Researcher: The target is a tautomerase from Pseudomonadota, possibly just one domain of it.

Target sequence: MAGYFAMPRQEIRRDDDDHAPNTLELRNCKVTQSMPYLQLDTTQSFSGEEKAAFSAALADCYARHMQMDRRRISVAIRELGPDGLWRIVDDQPVPANLLMCDIRLGREAARRQALAEAMLAVCQAELGLAVERVNIEFTQHAADEMYHPTLGGFSPDWHPSDDQ

Starting minibinder: PPPTPEERRRDEIRAEIRRLFFAFMDARGLEPYGESLSEEHAAGYAELQERIARLDEELDEVSAEIRELQ

Predicted complex (target, then binder):
């Protein structure tokens, strides 16, 4: 299974801390309106610190692979309880985890595959979830299937290069 | 309430997995969760994954014990 890997450490990505757009500034922003939503459904339970670290790492991971601003990424964690999510393995139900990713249509499959492998590493390293126990789904949305009231509603003119 | 011994062991295993992963990346100057590993690092990453897999097995056992105690 894949040689997941990392790039050299980045030391200078702090400029985004100096600018927090308000509603009016968002209407005037040139940056695209892609707003991915990443949801972990899990049968495990974690501390608030673990969930915060996981969410930051997952958002950073997504932003690097998709070349976008991490501040546009939402991460949800749903702890469903030990009996709340099942997968059938060798004809037996086994507790499972699912990472659901609602993203804008237009990202190529190879990029989504590399991202999936990296997100599995985040789940493993930050939450101790074995990679074979986390399935990932991508649901890709057209321009008229994602609406953001402060960023102009739908985003019909978005293109993958606009996130750069 | 304070964590049970089983819950504490679970948390220790999760912490060890995290430690091993970041130690691997730091020793090689790699940014965590970046692009795919080059071939230079593949064997070392495979060894890391084998160590983590054994910890994952132990984590499964502890999680089952926690479930039985509830």
């Amino acid at each position: 299974m894949a040689g997941y890997f990392a790039m050299p450490r980045q030391e200078i990505r702090r400029d985004d801390d100096d600018h927090a757009p308000n509603t009016l500034e968002l209407r005037n922003c040139k940056v695209t309106q892609s707003m991915p939503y990443l949801q972990l459904d899990t049968t495990q339970s974690f501390s608030g610190e673990e969930k915060a670290a996981f969410s930051a790492a997952l958002a950073d991971c997504y932003a690097r692979h998709m070349q976008m601003d991490r501040r546009r990424i939402s991460v949800a964690i749903r702890e469903l309880g030990p009996d709340g999510l099942w997968r059938i393995v060798d004809d037996q139900p086994v507790p499972a985890n699912l990472l659901m990713c609602d993203i804008r249509l237009g990202r190529e499959a190879a990029r989504r595959q590399a991202l999936a492998e990296a997100m599995l590493a985040v789940c493993q390293a930050e939450l101790g979830l074995a990679v074979e126990r986390v399935n990932i789904e991508f649901t890709q949305h057209a321009a008229d299937e994602m609406y953001h009231p402060t960023l102009g509603g739908f985003s019909p003119d978005w293109h993958p290069s606009d996130d750069q | 309430p304070p964590p049970t011994p089983e819950e504490r062991r679970r948390d220790e295993i999760r912490a060890e997995i995290r430690r091993l992963f970041f130690a691997f990346m730091d020793a090689r100057g790699l940014e965590p969760y970046g692009e795919s590993l080059s071939e230079e690092h593949a064997a070392g990453y495979a060894e890391l994954q084998e160590r983590i897999a054994r910890l994952d097995e132990e984590l499964d056992e502890v999680s089952a014990e926690i479930r039985e105690l509830q």

Modeller: All structures and binding effects here are computed, and confirming them would take experiments.

Researcher: The first step is Q49M, in the binder's second helix, where Gln49 hydrogen-bonds to target Gln124. What happens?

Modeller: The mutation is predicted to be strongly deleterious, and no reliable pose emerges. Methionine is similar in length but lacks the amide, so losing that hydrogen bond is the likely cost.

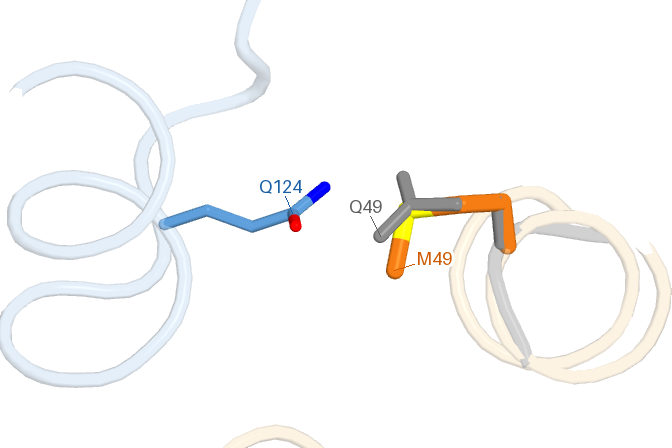
Q49M overlaid on the earlier pose near target Gln124, with the old side chain gray, the new one orange and the target blue. The close-ups each come from a single predicted structure, whose polar contacts are dashed; a bond that most other predictions lack is treated as absent in the text.

Researcher: In the first helix, binder Phe21 rests against target Ala121 and Ala125. How does F21L fare?

Modeller: It is inferior by the score, and its placement is uncertain. Leucine may cover these small alanines less fully than a broad ring does.

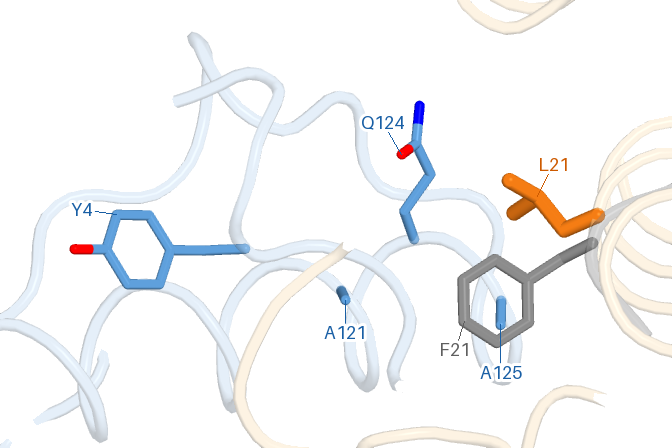
F21L with target Tyr4, Ala121, Gln124 and Ala125.

Researcher: What about E31D, in the binder's loop, where Glu31 touches target Ala6?

Modeller: That is computed to be highly unfavorable. The new contacts are unresolved, but the charge is unchanged, which points to aspartate's shorter reach or different backbone preferences.

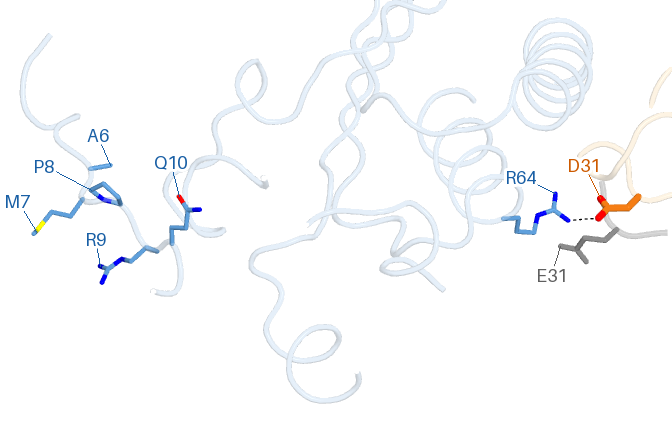
E31D with target Ala6, Met7, Arg9 and Arg64.

Researcher: D26P replaces Asp26, in the binder's first helix, which has no consistent target contact. Does it matter?

Modeller: The variant is far inferior by the score, without a dependable pose. Proline cannot donate a backbone hydrogen bond, so it probably disrupts the helix.

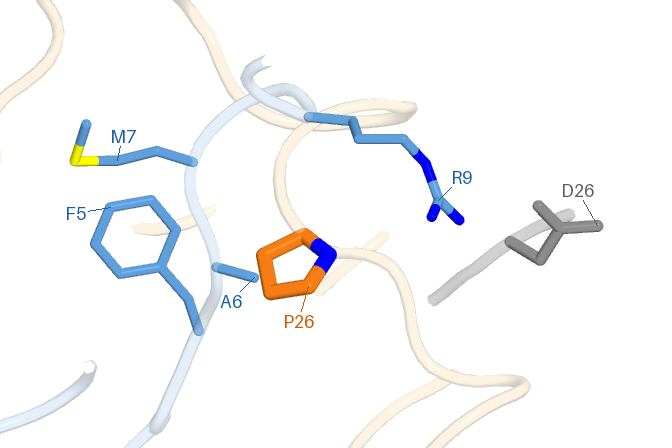
D26P overlaid on the earlier pose, with target Phe5, Ala6, Met7 and Arg9.

Researcher: And P32Q? The backbone of binder Pro32, in the loop, hydrogen-bonds to target Arg64.

Modeller: The prediction is strongly deleterious, with no clear binding geometry. Glutamine could make the same backbone bond, but proline's ring may hold the loop in position for it.

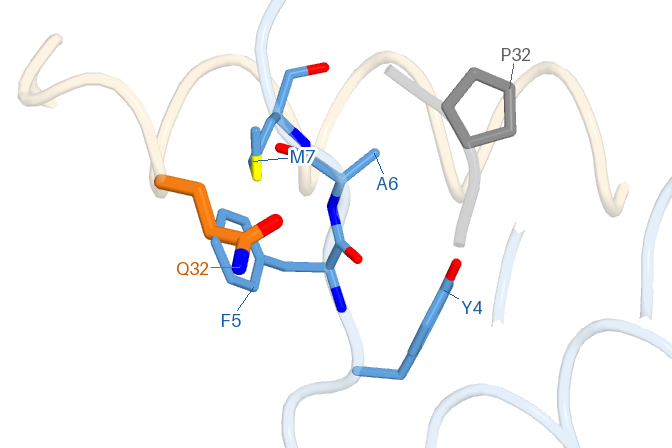
P32Q overlaid on the earlier pose, with target Tyr4, Phe5, Ala6 and Met7.

Researcher: Further along the loop, binder Ser36 only grazes target Gly3, Tyr4, Phe5 and Glu117. What does S36P do?

Modeller: It is predicted to be strongly beneficial and becomes the running best. Pro36 sits against target Ala114, although binder Arg14 loses its hydrogen bond to target Gln44. The ring probably adds nonpolar contact while stiffening the loop in a suitable shape.

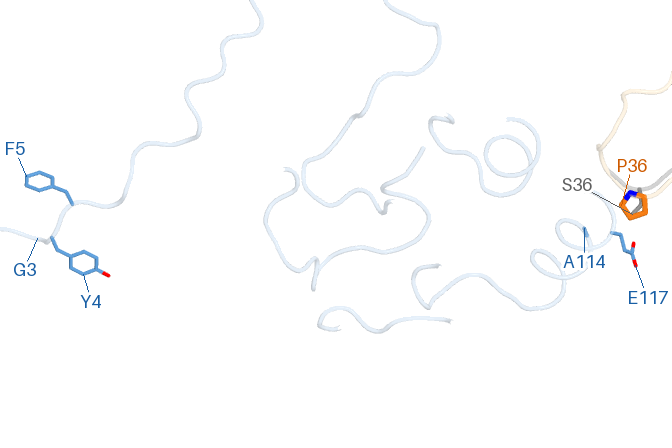
S36P with target Gly3, Tyr4, Phe5, Ala114 and Glu117.

Researcher: With Pro36 carried forward, I52Y changes the second helix, where binder Ile52 leans on target Gln124. What follows?

Modeller: The computed effect is very unfavorable, and the binder cannot be placed reliably. Tyrosine may be too bulky for that space.

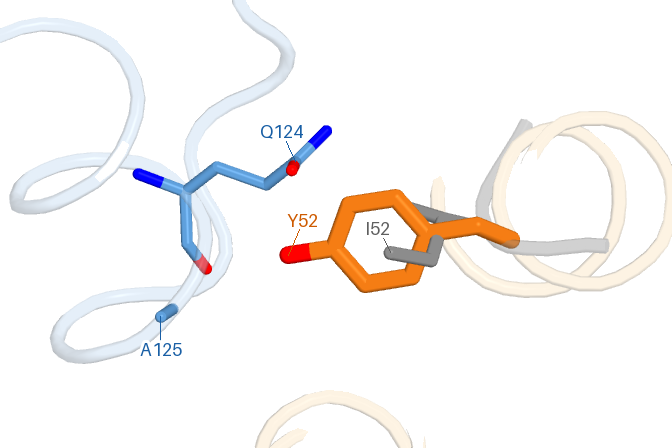
I52Y overlaid on the earlier pose, with target Gln124 and Ala125.

Researcher: Binder Phe22, in the first helix, only brushes target Ala125 and Glu126 in the running best. How about F22A?

Modeller: By the score, it is far inferior. Ala22 makes no lasting contact and the pose shifts: binder Arg18 trades its salt bridge with target Glu126 for one with Glu50, and binder Ile17 moves from target Gln124 to Gly128. The ring may support the binding arrangement despite its light contact.

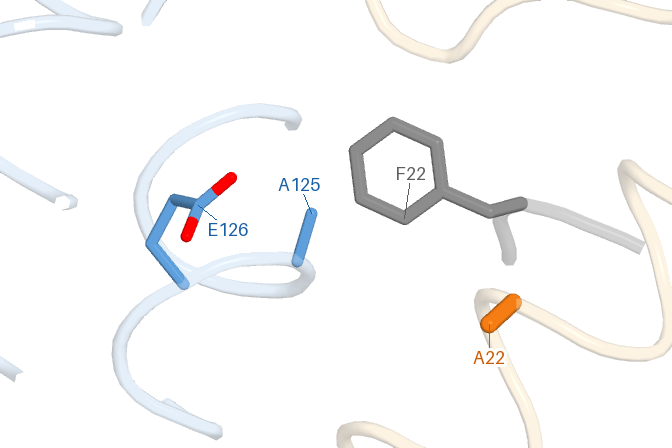
F22A with target Ala125 and Glu126.

Researcher: In the same helix, binder Arg10 just reaches target Ser45. What is predicted for R10H?

Modeller: A strongly deleterious effect, with no trustworthy pose. That faint contact does not explain the result.

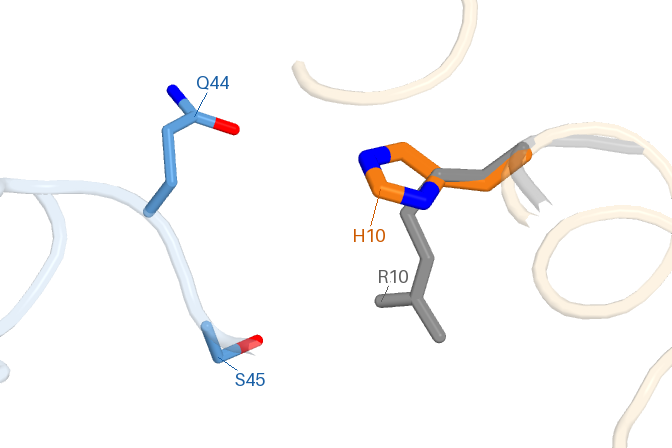
R10H overlaid on the earlier pose, with target Gln44 and Ser45.

Researcher: R18Y is also in that helix. Binder Arg18 lies against target Ala125 and forms a salt bridge with Glu126.

Modeller: Tyrosine there is computed to be highly unfavorable, leaving the pose undetermined. A neutral ring cannot replace the charge pairing, which likely accounts for the loss.

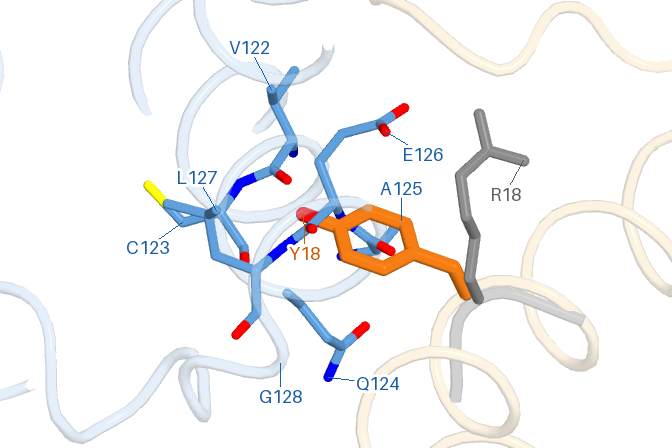
R18Y overlaid on the earlier pose, with target Val122 through Gly128.

Researcher: F21H returns to binder Phe21, over target Ala121 and Ala125. How does another ring do?

Modeller: Histidine is far inferior to the running best by the score, and its contacts are uncertain. Together with leucine's result, this suggests the patch prefers a side chain both large and nonpolar.

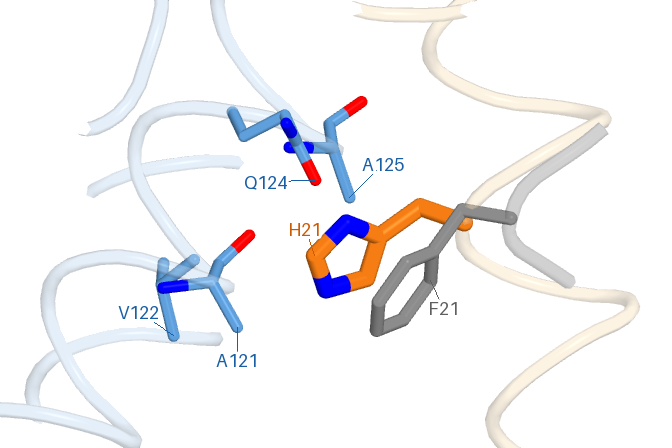
F21H overlaid on the earlier pose, with target Ala121, Val122, Gln124 and Ala125.

Researcher: Near the end of the second helix, binder Arg67 contacts target Pro82. What comes of R67A?

Modeller: It is predicted to be beneficial and joins Pro36 in the running best. Ala67 still touches Pro82. Binder Arg14 regains its bond to target Gln44, while binder Ile17 and Asp56 gain packing against target Gly128 and Arg133, respectively. A methyl group apparently suffices here, and removing the long, charged chain may let the helices settle.

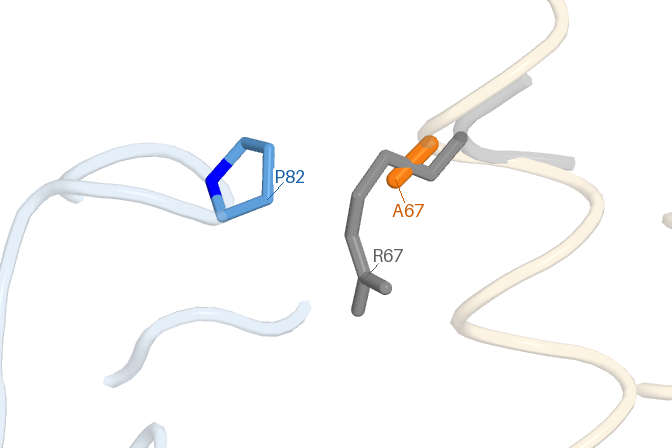
R67A with target Pro82.

Researcher: And D56N, in that helix? Binder Asp56 touches target Ala130, forms a salt bridge with Arg133 and lies near Glu132.

Modeller: This variant is superior by the score, making it the running best. Asn56 keeps the Ala130 contact and hydrogen-bonds to the backbone of target Gly128. Binder Arg14 loses its bond to target Gln44 again, and binder Asp60 its packing against target Arg133. The new bond and relief of repulsion from Glu132 plausibly outweigh the lost salt bridge.

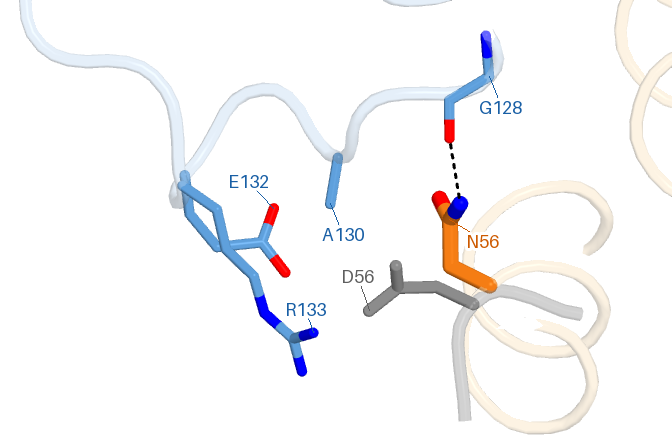
D56N with target Gly128, Ala130, Glu132 and Arg133.

Researcher: On that background, binder Ile52 still meets target Gln124. What does I52A give?

Modeller: An unfavorable computed result. Ala52 hardly reaches Gln124. Given the tyrosine outcome, a medium-sized side chain seems to fit best.

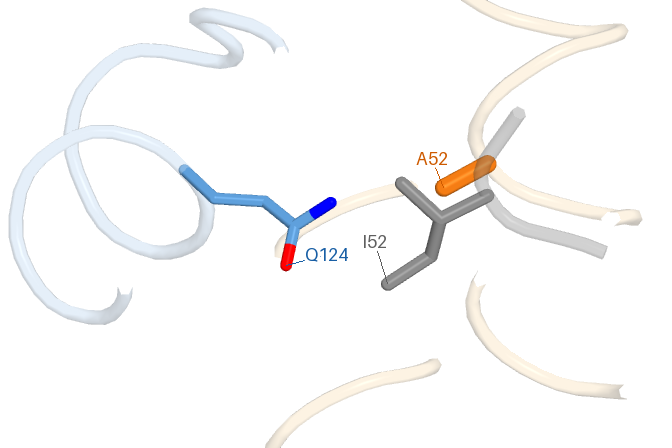
I52A with target Gln124.

Researcher: In the loop, binder Glu35 now forms a salt bridge with target Arg111. How does E35K compare?

Modeller: It is predicted to be severely deleterious, with no settled pose. Reversing the charge probably turns attraction into repulsion.

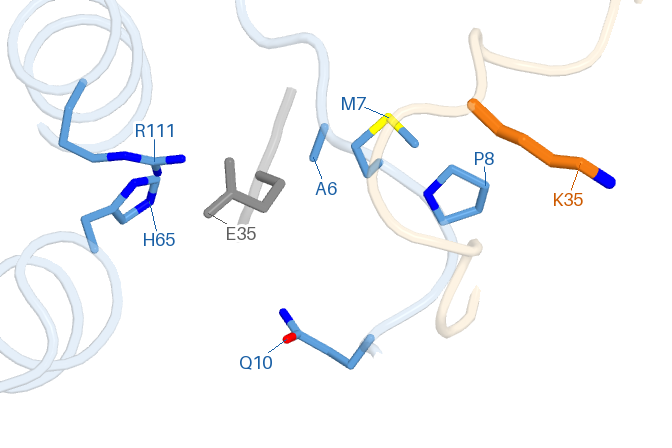
E35K overlaid on the earlier pose, with target Ala6, Met7, His65 and Arg111.

Researcher: Binder Ser63, in the second helix, hydrogen-bonds to target Gln44. What about S63L?

Modeller: The mutation is predicted to be neutral, so the running best keeps serine. Leu63 rests against Gln44, which regains its hydrogen bond with binder Arg14. These gains may offset the lost serine bond.

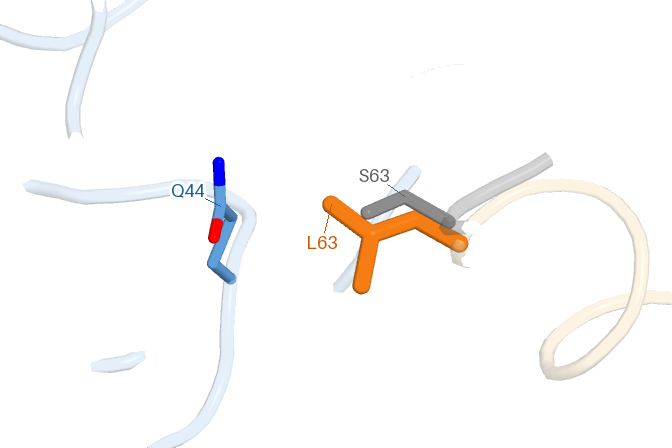
S63L with target Gln44.

Researcher: Which design is best overall?

Modeller: The one carrying S36P, D56N and R67A, which is far superior to the start by the score and has a confidently predicted interface.

Its sequence is: PPPTPEERRRDEIRAEIRRLFFAFMDARGLEPYGEPLSEEHAAGYAELQERIARLNEELDEVSAEIAELQ

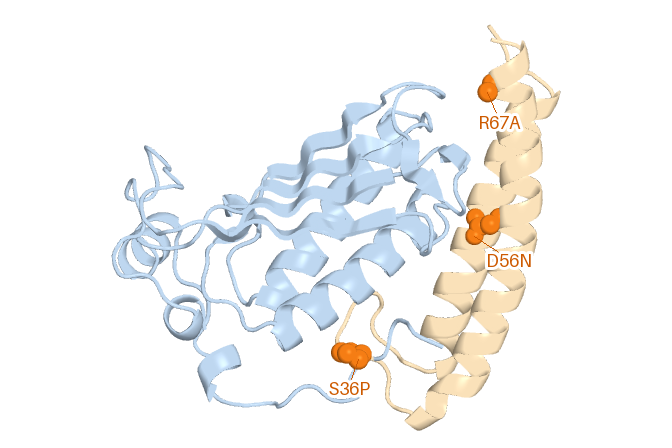
The final complex, with the target pale blue, the binder pale orange and the S36P, D56N and R67A side chains as orange spheres.

Researcher: What does this target want from a binder?

Modeller: The predictions favor close coverage of the target helix around Ala121 to Glu126. On the binder, that means a large nonpolar ring at 21, arginine at 18 for target Glu126, and glutamine at 49 plus a medium-sized hydrophobic residue at 52 for target Gln124. In the binder's loop, they favor prolines at 32 and 36, with glutamates at 31 and 35 facing target Arg64 and Arg111. The second helix does better with a neutral amide at 56 and a small residue at 67, while 63 accepts serine or leucine.

They disfavor proline at helical position 26, positive charge at 35, a shorter acid at 31, and much more or less bulk at 52. They also favor keeping binder Arg10 and Phe22, so light contact alone is no sign that a residue is free to change.